# Nanobody mutations at the surface of a DUF427 protein

The target, a DUF427 domain-containing protein from Pseudomonadota: MSKSPGHQQWPEHKVQEQHLDQRVQVEINDEVVTESNDVIKVDEDHCPSRYYFPRSDVRMDKLEQSPATTKCPFKGAAHYYHLNLGDKKFEDAVWTYEEPYEEHRELKDRLAFYDDKFPDIHIELGYQE

The starting nanobody (VHH): QVQLVESGGGSVQAGGSLRLSCAASGQTSGLLLLGWFRQAPGKEREGVAALDSFDGTTYYADSVKGRFTVSLDNAKNTVYLQMNSLKPEDTALYYCAAAHEYYPDKLAAEDYKYWGQGTQVTVSA

In the starting model, the binder's CDR1 and CDR2 lay around target Trp10 and Pro73. CDR3 covered target His46, the stretch from Ala68 to Pro73, and a patch containing Arg50, Tyr114 and Lys117. Numbering is sequential along each chain and follows no antibody scheme.

All structures and binding effects here were computed, and only experiments could confirm them. Each variant was built on, and compared with, the reference, meaning the best design up to that point. Mutations always refer to the binder.

## CDR2 and the CDR3 contact patches

With p.Gly30Arg + p.Phe54Leu, the reference was predicted to remain by far the better binder. Binder Gly30 had grazed target Trp10 and His13, while Phe54 had rested against target Pro5, Gly6, Gln9, Trp10 and Pro73. The variant could not be placed reliably on the target, so there were no new contacts to interpret.

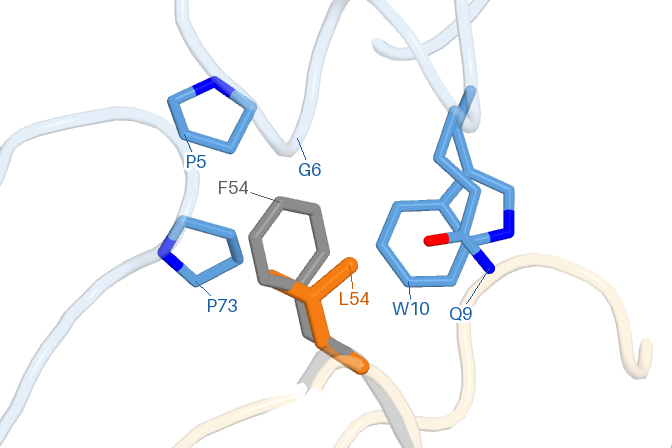
The p.Phe54Leu site with target Pro5, Trp10 and Pro73; close-ups show old side chains in gray, new ones in orange and target residues in blue. Only one of the repeated predictions is pictured each time, with dashes for its possible hydrogen bonds; the text counts only contacts that most of the models share.

The predicted effect of p.Tyr102His + p.Pro104Lys + p.Tyr114Arg was weaker binding. Binder His102 kept target Thr70 and hydrogen-bonded to the Lys71 backbone, but lost packing along Lys71 to Pro73. Binder Lys104 gained a salt bridge to target Asp92 while giving up Thr70 and Tyr80, and binder Arg114 made no lasting contact. The new polar interactions may not have made up for the lost packing.

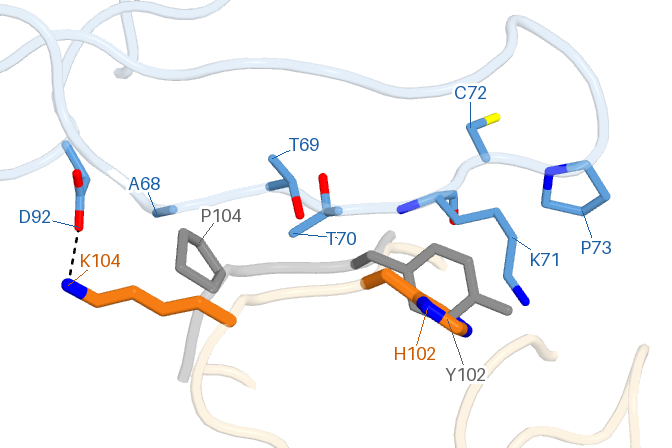
p.Tyr102His and p.Pro104Lys with target Ala68 to Pro73 and Asp92.

Computed affinity after p.Tyr103His was essentially unchanged. Like the tyrosine, the smaller ring packed against target Tyr114, and it added a hydrogen bond to that residue. The extra bond brought no clear benefit, and the reference was kept.

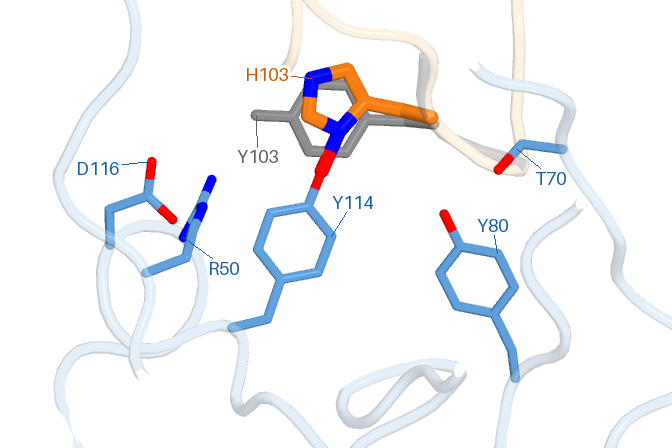
p.Tyr103His with target Tyr80, Tyr114 and Asp116.

The p.Phe54Val + p.Glu101Met variant was modelled as engaging the target less strongly than the reference. Binder Val54 reached only target Trp10 and Pro73. Binder Met101 packed against target Cys47 and Pro48 and removed a like-charge pairing with Asp116, but could not form the salt bridge to Arg50. That lost bridge was a plausible cost, though it was not tested alone.

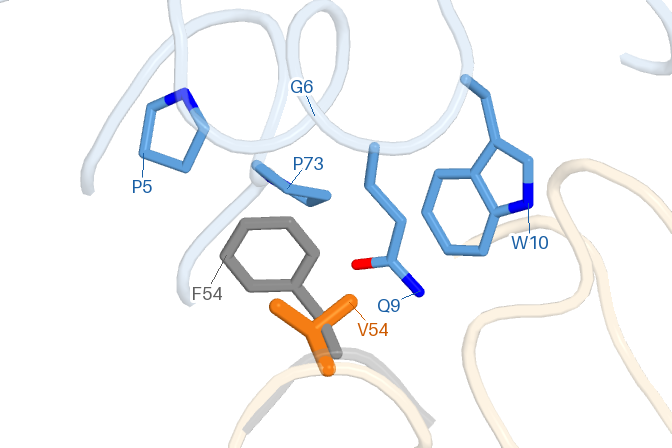
p.Phe54Val with target Pro5, Gln9, Trp10 and Pro73.

The model estimated that p.Gly30Pro + p.Leu32Phe + p.Tyr102Trp diminished binding. Binder Pro30 settled against target Trp10, but Phe32 traded that tryptophan for target Phe74, and binder Trp102 lost target Lys71. The larger aromatics seemed to shift the packing more than extend it, although no single mutation could be blamed.

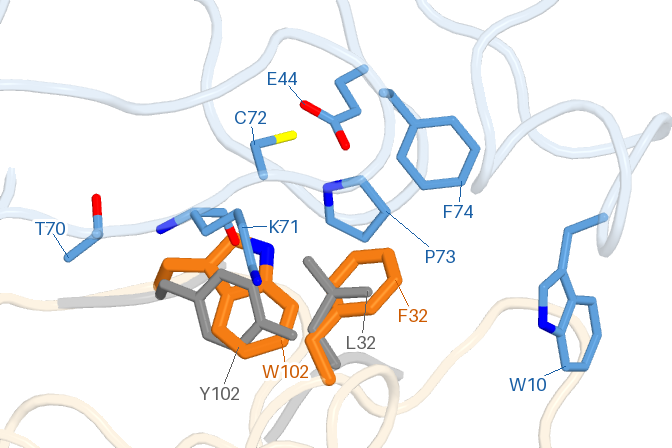
p.Tyr102Trp and p.Leu32Phe with target Trp10 and Thr70 to Phe74.

Under p.Glu101Tyr + p.Tyr103Glu + p.Lys113Leu, predicted binding was far worse. Binder Tyr101 packed against target Cys47 and Pro48, again at the expense of the Arg50 salt bridge. Binder Glu103 held on to target Tyr114 and hydrogen-bonded to it, but Leu113 lost a hydrogen bond to the target His46 backbone. A new salt bridge from binder Asp55 to target Lys71 apparently could not compensate.

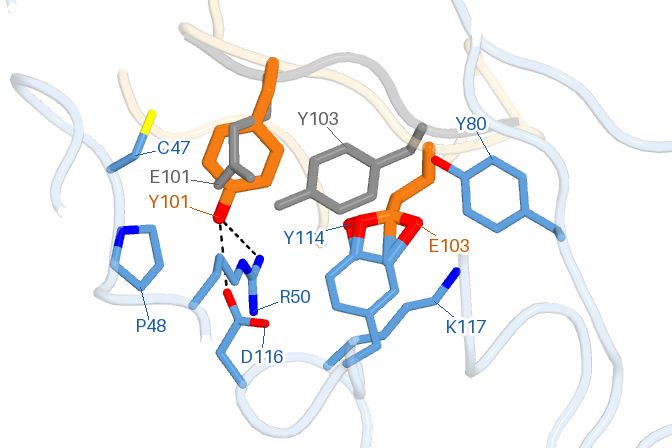
p.Glu101Tyr and p.Tyr103Glu with target Cys47, Pro48, Arg50 and Tyr114.

## CDR1 beside target His13 and His46

With p.Gly30Pro + p.His100Tyr, the reference was predicted to be outperformed. Binder Pro30 packed against target Trp10 and Phe74, where glycine had made only glancing contacts, and Tyr100 preserved the packing on target His46. CDR1 gave up some other packing, but its Thr28 now hydrogen-bonded to target His46 and its Ser29 to His13.

Proline restricts the backbone and fits well against aromatic rings, so it may have organized this loop. It had also appeared in a losing combination, however, and the credit belonged to the pair. Both mutations entered the new reference.

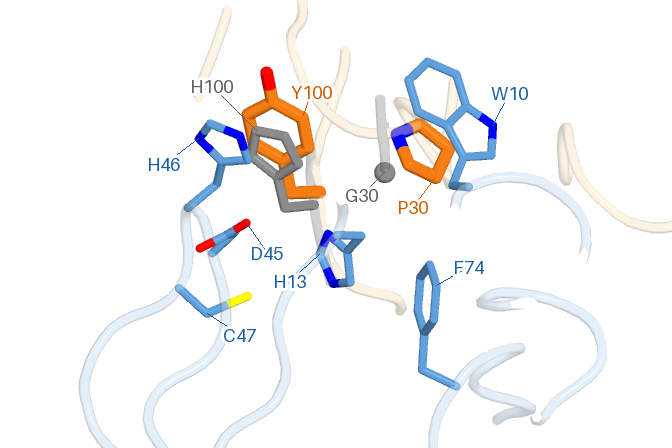
p.Gly30Pro and p.His100Tyr with target Trp10, His13, His46 and Phe74.

The expected effect of p.Ser29Gly + p.Leu32Phe + p.Tyr103Gln was weaker binding. Without its hydroxyl, binder position 29 lost hydrogen bonds to target His13 and His46, a likely contributor. Binder Phe32 left target Pro73 for His13 and Phe74, while Gln103 still packed against target Tyr114 and added a hydrogen bond to it.

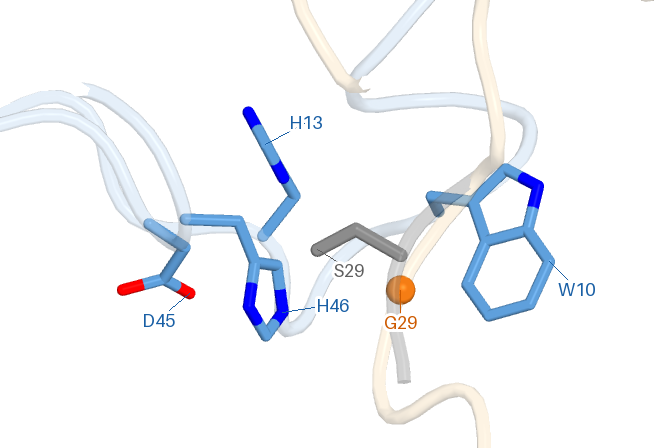
p.Ser29Gly with target Trp10, His13 and His46.

Predicted affinity after p.Ser29Tyr + p.Pro104Asp turned out much lower. No dependable complex emerged, so any explanation rested on the old contacts. Tyrosine may have been too large for the serine's place between target His13 and His46. Aspartate put a negative charge where binder Pro104 had packed against target Ala68, Tyr80 and the likewise negative Asp92.

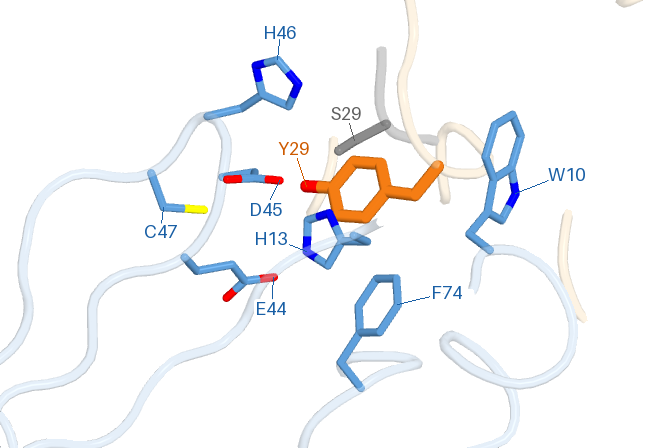
p.Ser29Tyr with target His13, Asp45 and His46.

## Around target Lys71 and Tyr114

The p.Asp52Asn variant was predicted to engage the target more strongly, and it became the reference. In CDR2, Asp52 had made no consistent contact, and Asn52 only brushed target Lys71. Around it, binder Phe54 gained packing on target Lys71 and Cys72, while binder Tyr102 withdrew from those residues and Pro73.

This gain belonged to a single mutation. Asparagine is uncharged and can donate a hydrogen bond, which may suit a position near the target's backbone. Later models did show it bonded to the backbone of Lys71.

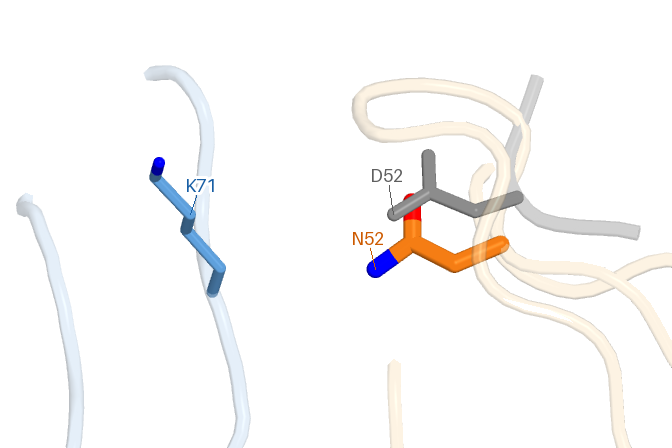
p.Asp52Asn with target Lys71.

The model estimated that p.Tyr103His + p.Lys106Thr + p.Asp111Glu boosted binding, and all three were carried forward. Binder His103 now packed against target Tyr80, Trp95 and Tyr114 and hydrogen-bonded to Tyr80. The longer Glu111 kept the salt bridge to target Lys117 and added a hydrogen bond to target Tyr114. Binder Thr106 made no stable contact, but its neighbor Asp105 also paired with Lys117.

Since p.Tyr103His alone had been neutral earlier, the gain probably depended on its partners or on the changed background.

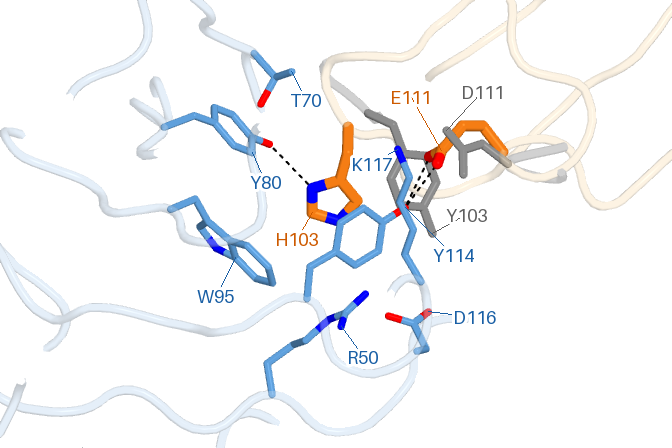
p.Tyr103His and p.Asp111Glu with target Tyr80, Trp95, Tyr114 and Lys117.

## The target's Pro73 loop and nearby histidines

Under p.Leu32Trp + p.Phe54Tyr + p.Pro104Ile, computed binding was far worse. Binder Trp32 added target Phe74, Tyr54 lost target Cys72 but hydrogen-bonded to target Tyr101, and Ile104 kept all the proline's partners. Binder His103 moved its hydrogen bond from target Tyr80 to Tyr114. These modest contact changes did not explain so large a drop.

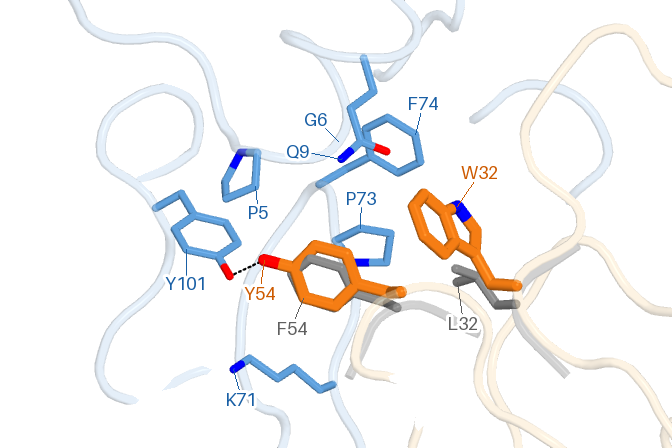
p.Phe54Tyr and p.Leu32Trp with target Pro5, Pro73, Phe74 and Tyr101.

With p.Pro30Ser + p.Leu32Tyr, the reference was expected to stay well ahead as a binder. Binder Ser30 kept target Trp10 and Phe74 and hydrogen-bonded to His13, while Tyr32 still packed against target Pro73. However, binder Thr28 lost its bond to target His46, and Ser29 lost hold of His13. This fitted the idea that proline positioned its neighbors, though the tyrosine could also have disturbed them.

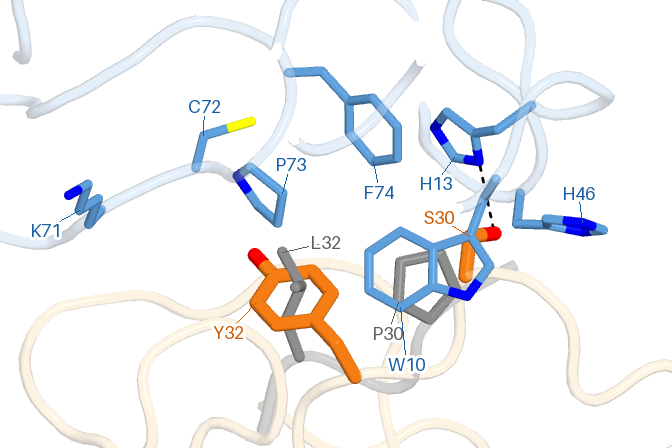
p.Pro30Ser and p.Leu32Tyr with target Trp10, His13, Pro73 and Phe74.

The predicted effect of p.Ser29Tyr + p.Asn52Trp was much weaker binding. Binder Tyr29 packed against target His13 and His46 without the serine's hydrogen bonds, and Thr28 lost its bond too. Binder Trp52 kept the hydrogen bond to the target Lys71 backbone and reached Pro73, but nearby Phe54 and Asp55 each lost packing. Both large rings may have crowded their loops.

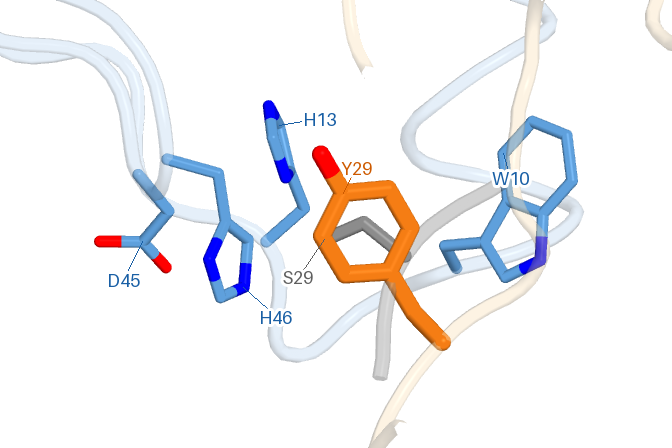
p.Ser29Tyr with target Trp10, His13 and His46.

Modelled affinity after p.Phe54Glu was about the same, so the reference stayed. Binder Glu54 kept only target Pro73, giving up Pro5, Lys71 and Cys72. The contacts did not explain this tolerance, but the result cautioned against blaming position 54 for the earlier losses.

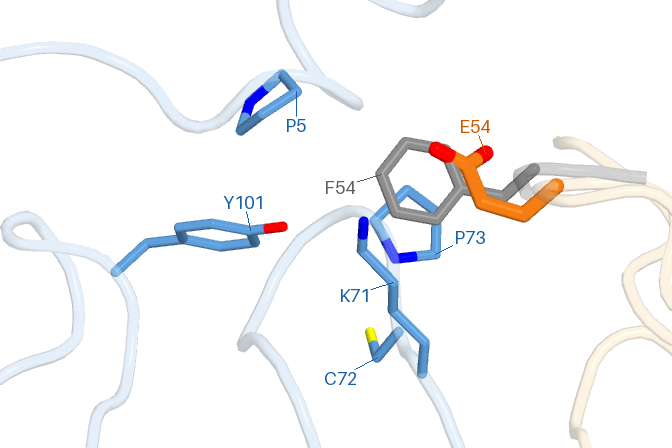
p.Phe54Glu with target Pro5, Lys71, Cys72 and Pro73.

## The whole interface

The best design carried p.Gly30Pro + p.Asp52Asn + p.His100Tyr + p.Tyr103His + p.Lys106Thr + p.Asp111Glu. It was predicted to bind far better than the starting nanobody, with a confidently modelled interface.

Its sequence: QVQLVESGGGSVQAGGSLRLSCAASGQTSPLLLLGWFRQAPGKEREGVAALNSFDGTTYYADSVKGRFTVSLDNAKNTVYLQMNSLKPEDTALYYCAAAYEYHPDTLAAEEYKYWGQGTQVTVSA

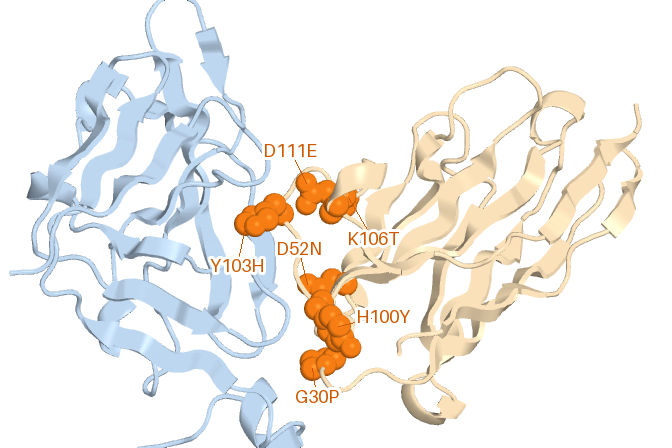
The final complex, with the target in pale blue, the binder in pale orange and side chains that differ from the start as orange spheres.

In CDR1, the predictions favored small hydroxyl side chains at 28 and 29 for target His13 and His46, proline at 30 against Trp10 and Phe74, and leucine at 32 against Pro73. In CDR2, they favored a neutral amide at 52 beside the target Lys71 backbone. Position 54 accepted either phenylalanine or glutamate in the final background.

In CDR3, the favored arrangement put Tyr100 against target His46, His103 among the target's aromatic Tyr80, Trp95 and Tyr114, and Pro104 against Ala68, Thr70 and Tyr80. Acidic side chains met the target's positive charges, with binder Glu101 at Arg50 and binder Asp105 and Glu111 at Lys117.

The predictions argued against aromatics at binder positions 29 and 32, tryptophan at 52, and replacing Glu101 or Pro104, although each was tested only alongside other mutations. Extra contacts were a poor guide on their own, and the favored designs added them while keeping the CDR1 hydrogen bonding and CDR3 salt bridges in place.